User: The target is a PilZ domain-containing protein from Sandaracinus amylolyticus: MILKHPDGESAGVTQNVSLGGALIEIKDRVTFGAEVRLRLRLAPLKEDAEIPATVRWIKDGLVGVQFGSLRAKEVWAFNQMFKDAPKV

The starting antibody Fv is: VH: EVQLVQSGAEVKKPGASVKVSCKASGFTNTNAYTHWVRQRPGQGLEWIGWIEPSNGETMFDPKFQGKARITVDASISTAYLELSRLRSDDTAVYYCSRSQLRYWGQGTLVTVSS VL: AVVMTQTPLSLPVTLGQPASISCKSSQSLQNFFGALFLNWFQQRPGQSPKRLIYLLSNRDSGVPDRFSGSGSGTDFTLKISRVEAEDLGVYYCWQSSEELDTFGQGTKLEIK

How does it sit on the target?

Expert: All structures and binding effects here are computed, not measured. Numbering is sequential along each chain; HC and LC mark the antibody's heavy and light chains, and unprefixed residues are the target's.

HC Y33, HC H35 and HC Q100 hydrogen-bond to D60 in a target loop. LC D101 forms a salt bridge with K59, and HC E52 with R29. LC F32, LC F33 and LC F37 cover the strands around W57.

User: What do LC F37L, LC N58K and LC E99D do?

Expert: LC F37 rests on L23, W57 and L62, LC N58 has no stable contact, and LC E99 grazes K59. The mutant is a predicted gain and becomes the baseline. The leucine keeps W57, while the lysine reaches the Q15 backbone. That new hydrogen bond may help, though the mutations' effects cannot be separated.

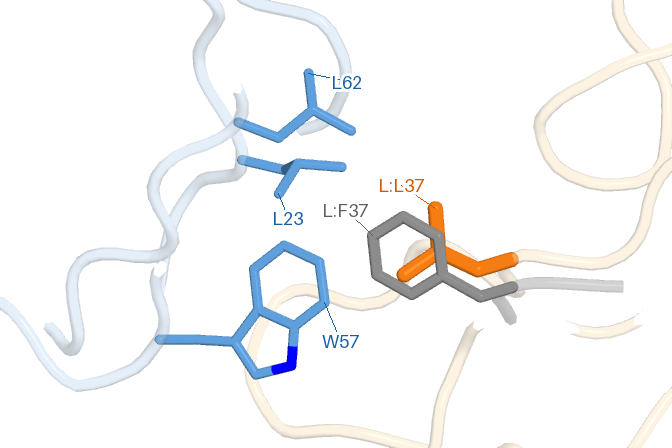
LC F37L is shown near L23, W57 and L62, with the old side chain gray, the new one orange and target residues blue. Here and below, any dashes link polar atoms that lie close in one sampled model; the text follows the consensus of the predictions, so the two can differ.

User: What about HC S54L, LC A35V and LC S96V?

Expert: HC S54 hydrogen-bonds to R29 and LC S96 to K59, while LC A35 touches N16. This is predicted to be harmful. Both serines' bonds disappear, and hydrocarbon probably compensates poorly beside these charged residues.

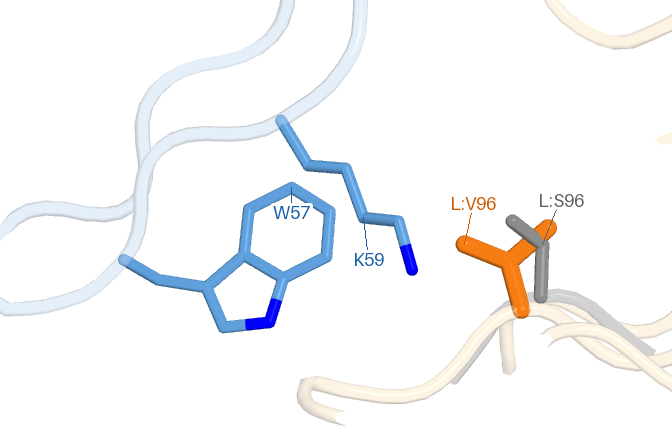
LC S96V is shown with W57 and K59.

User: And LC F32A, LC L37I and LC S57R?

Expert: LC F32 lies against R56, W57 and G64 through Q66; LC L37 touches W57, and LC S57 touches V88. The mutant is expected to be a weaker binder. The isoleucine adds L62, but the alanine makes no lasting contact, probably being too small for this surface.

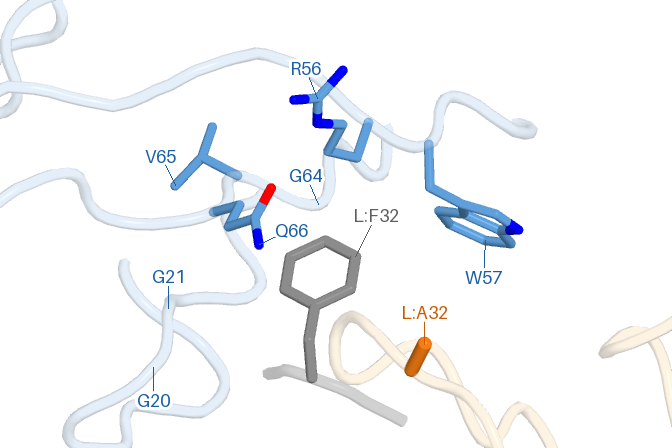
LC F32A is shown with target residues including R56, W57 and Q66.

User: How about HC N31Y, HC Y33G and HC S54N?

Expert: HC N31 bonds to the K27 and G61 backbones, HC Y33 lies against K59 and D60, and HC S54 bonds to R29. The result is a predicted loss. New packing forms along K27 through R29, but glycine keeps only a backbone bond to D60, and the R29 salt bridge goes. Losing the ring and the bridge may outweigh the additions.

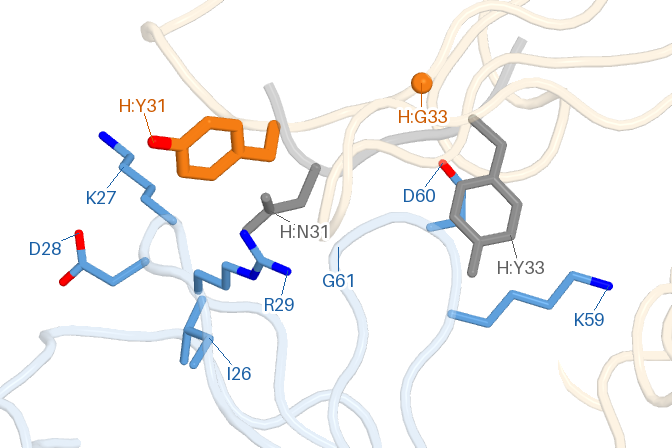
HC N31Y and HC Y33G are shown with I26 through R29 and K59 through G61.

User: What happens with HC N29S, HC S54Y and LC Q30K?

Expert: HC N29 bonds to E25 and HC S54 to R29; LC Q30 has no regular partner. This is predicted to be neutral, so the baseline stays. The serine only brushes K27, while the tyrosine leans on R29, perhaps offsetting the lost bonds.

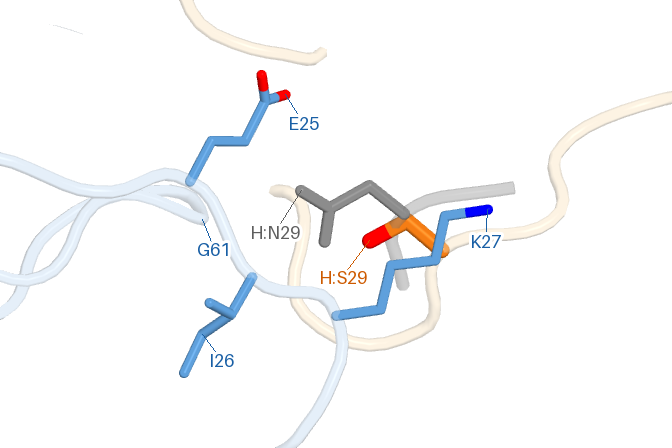
HC N29S is shown near E25, I26, K27 and G61.

User: And LC G34D, LC L55K and LC D99E?

Expert: The existing contacts are faint: LC G34 with N16 and S18, LC L55 with Q15 and L23, and LC D99 with K59. The combination is predicted to be deleterious. Bonds form to Q15 and N16, but LC K58 releases Q15 and HC S54 releases R29. The new charges may cost more to strip of water than their bonds repay.

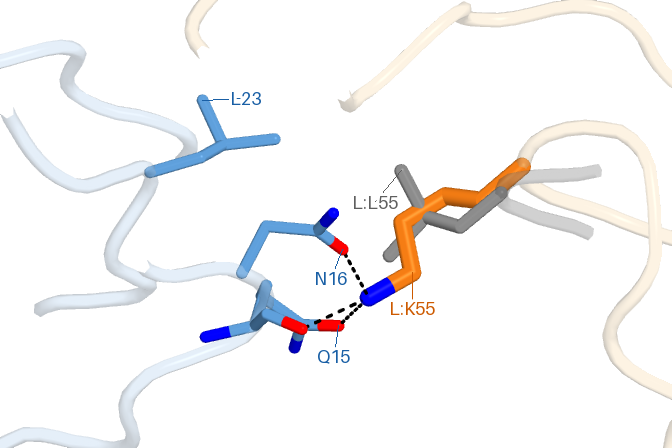
LC L55K is shown with Q15, N16 and L23.

User: What of HC N31Y, HC Q100R and LC F33D?

Expert: HC N31 bonds to K27 and G61, HC Q100 contacts D60 and L62, and LC F33 covers A22, L23, W57 and G64. The set is predicted to be harmless, but is not kept. The tyrosine packs broadly around K27 through R29, the arginine forms a salt bridge with E25, and the aspartate bonds to S18 and G21. These may balance the lost phenylalanine packing.

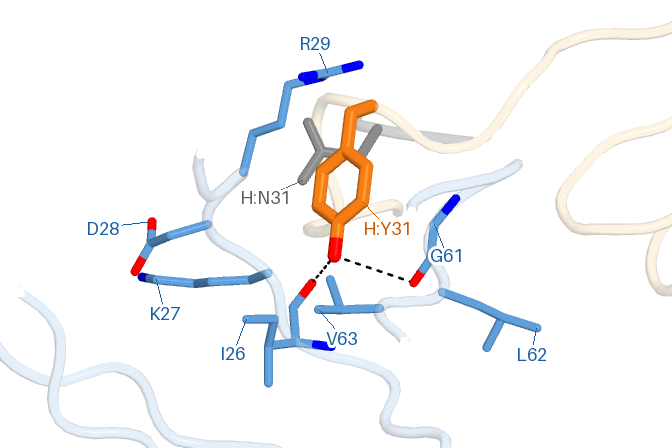
HC N31Y is shown with I26 through R29 and G61 through V63.

User: How do HC A32Y, LC A35N and LC E98Y fare?

Expert: HC A32 skims D60 and G61, LC A35 touches N16, and the LC E98 backbone bonds to K59. A weaker binder is expected. The K59 bond survives, the asparagine bonds to N16, and HC Y32 replaces HC N29 as the partner of E25. HC Y33 loses its bond to the D60 backbone, possibly disturbed by its bulkier neighbour.

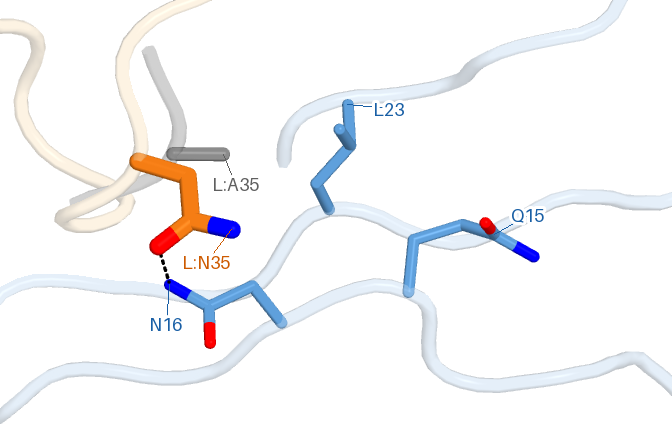
LC A35N is shown near Q15, N16 and L23.

User: And HC S99G, LC F32T and LC L55K?

Expert: HC S99 grazes D60, LC F32 covers the W57 patch, and LC L55 brushes Q15 and L23. This is a large predicted loss. The lysine bonds to Q15, but neither glycine nor threonine holds a contact. As with alanine, losing the packing of LC F32 is a plausible cause.

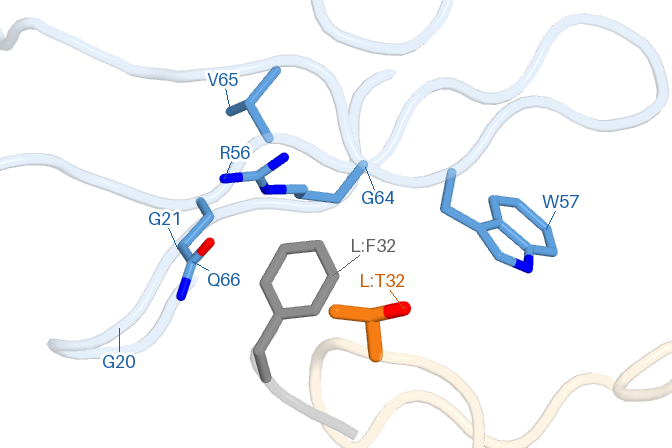
LC F32T is shown with target residues including G21, W57 and V65.

User: What about HC Y33K, LC A35Q and LC L55D?

Expert: HC Y33 engages K59 and D60, LC A35 meets N16, and LC L55 lightly touches Q15 and L23. These are predicted to be very harmful together. No reliable bound arrangement emerges, so contacts cannot explain the result.

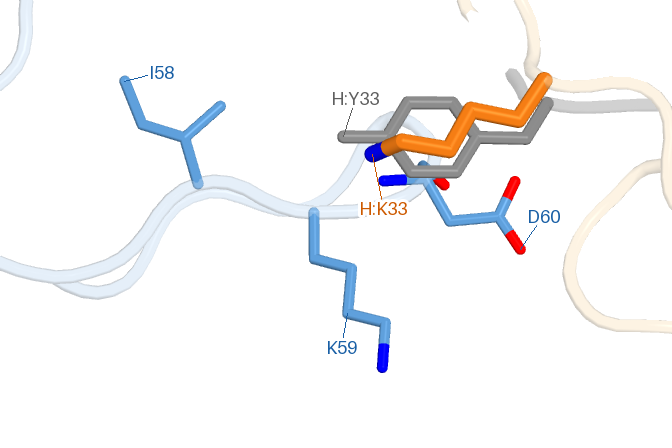
HC Y33K is laid onto the earlier design's pose beside I58, K59 and D60.

User: And HC Y33Q, LC F32I and LC K58N?

Expert: HC Y33 sits against K59 and D60, LC F32 covers the W57 patch, and LC K58 bonds to the Q15 backbone. The mutant is expected to be a much weaker binder. Its placement is too uncertain to describe contacts, though disturbing three attachment points at once may be responsible.

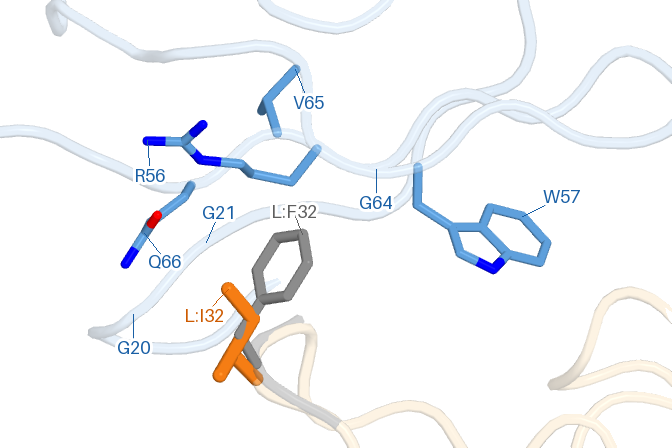
LC F32I is shown with target residues including R56, W57 and G64.

User: What if HC Y33Q and LC F32I come with LC A35S instead?

Expert: The same two rings go, along with the alanine against N16, while LC K58 stays. This is a predicted loss, though a smaller one. The glutamine keeps D60 but not K59, the isoleucine touches only W57, and the serine bonds to N16. The milder result could reflect either the retained lysine or the new serine.

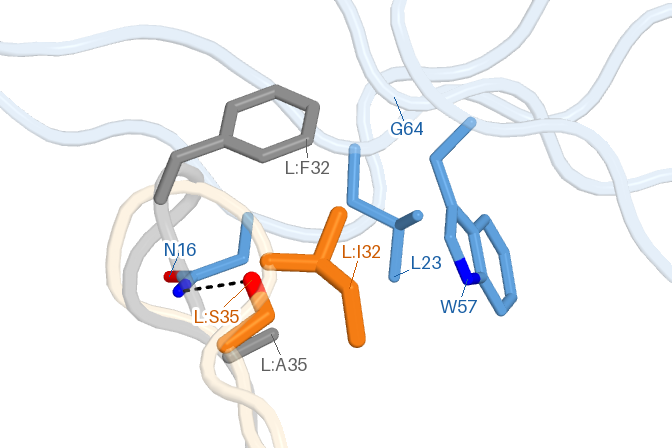
LC F32I and LC A35S are shown near N16, L23, W57 and G64, with the old binder laid onto the new pose.

User: How about HC Q100R, LC F32I and LC A35V?

Expert: HC Q100 contacts D60 and L62, LC F32 the W57 patch, and LC A35 meets N16. The mutant is predicted to be neutral and is not carried forward. The arginine again pairs with E25, the isoleucine retains W57, and the valine retains N16. Isoleucine thus seems tolerable, which casts suspicion on HC Y33Q in the previous two mutants.

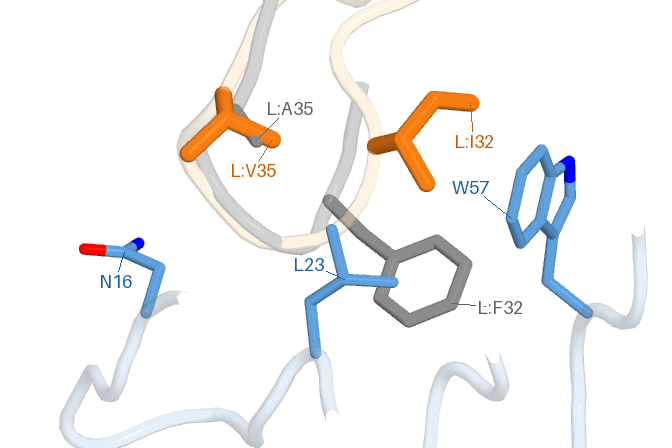
LC F32I and LC A35V are shown near N16, L23 and W57, with the old binder laid onto the new pose.

User: And HC N31V, HC E52D and LC F32I?

Expert: HC N31 bonds to the K27 and G61 backbones, HC E52 pairs with R29, and LC F32 covers the W57 patch. This is predicted to be beneficial and becomes the baseline. The valine lies along K27, D28 and R29, HC T30 picks up the K27 backbone bond, and the aspartate preserves the salt bridge. The isoleucine holds W57, while LC F33 leaves L23 and W57 and takes over R56, V65 and Q66. The gain may come from added packing while neighbours fill the vacated roles, but no single mutation can be credited.

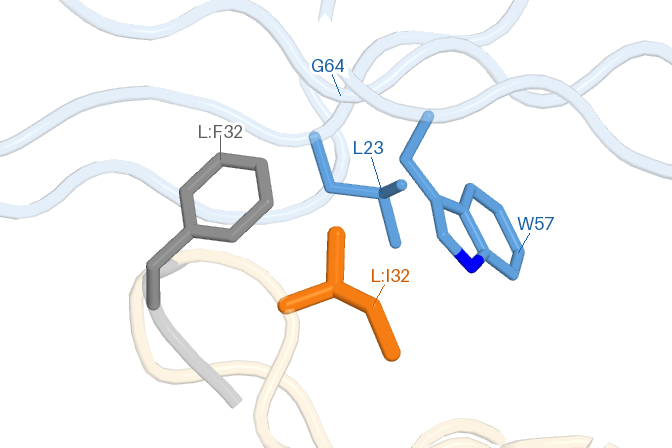
LC F32I is shown near L23, W57 and G64, with the old binder laid onto the new pose.

User: What do HC N55F, LC L37T and LC Y54T do?

Expert: HC N55 rests on R29 and LC L37 on W57 and L62, while framework residue LC Y54 grazes Q15. The mutant is predicted to be strongly deleterious. The phenylalanine keeps R29, but LC T37 merely brushes L23, LC T54 has no stable contact, and LC I32 loses W57. Poorer hydrophobic coverage around W57 is a likely reason.

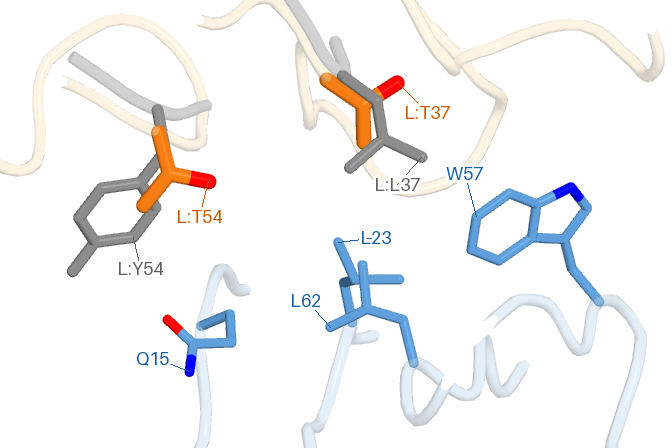
LC L37T and LC Y54T are shown with Q15, L23, W57 and L62.

User: And HC Y33D, LC G34V and LC D99K?

Expert: HC Y33 engages K59 and D60, LC G34 skims N16, and LC D99 skims K59. A large predicted loss follows. The valine adds contacts with N16 and S18, but the aspartate puts negative charge beside D60, and the R29 salt bridge breaks. Repulsion probably compounds the loss of the ring.

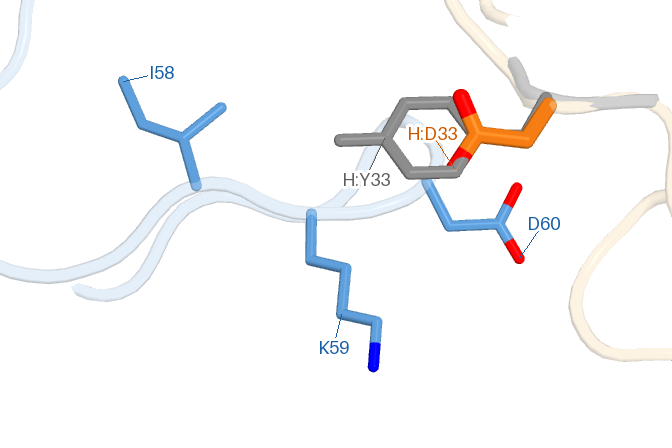
HC Y33D is shown with I58, K59 and D60.

User: Which design comes out best?

Expert: The one carrying HC N31V, HC E52D, LC F32I, LC F37L, LC N58K and LC E99D. It is expected to be a much stronger binder than the start, and its interface is confidently predicted.

Its sequence is: VH: EVQLVQSGAEVKKPGASVKVSCKASGFTNTVAYTHWVRQRPGQGLEWIGWIDPSNGETMFDPKFQGKARITVDASISTAYLELSRLRSDDTAVYYCSRSQLRYWGQGTLVTVSS VL: AVVMTQTPLSLPVTLGQPASISCKSSQSLQNIFGALLLNWFQQRPGQSPKRLIYLLSKRDSGVPDRFSGSGSGTDFTLKISRVEAEDLGVYYCWQSSEDLDTFGQGTKLEIK

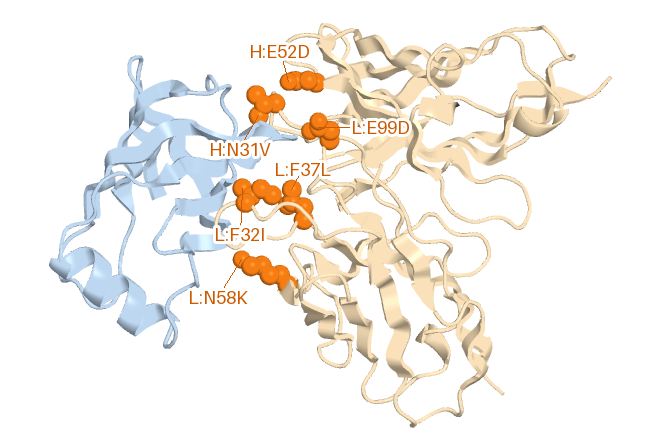
The final complex shows the target in pale blue and the binder in pale orange, with side chains that differ from the start as orange spheres.

User: What does this target want from a binder?

Expert: The predictions favor surrounding K59 and D60 with an aromatic ring at HC Y33, hydrogen-bonding groups at HC H35, HC Q100 and LC S96, and an acid at LC D101. Arginine also appears tolerable in place of HC Q100. Along K27 through R29, they favor compact packing from HC V31 and an acid, HC D52, facing the arginine.

Around W57 they favor hydrophobic side chains at LC I32, LC F33 and LC L37, with LC K58 reaching the Q15 backbone nearby.

They disfavor replacing HC Y33 with non-aromatic residues, shrinking LC position 32 to alanine or threonine, putting threonine at LC position 37, and adding charge at LC position 55. Because mutations come in groups, these preferences remain inferences.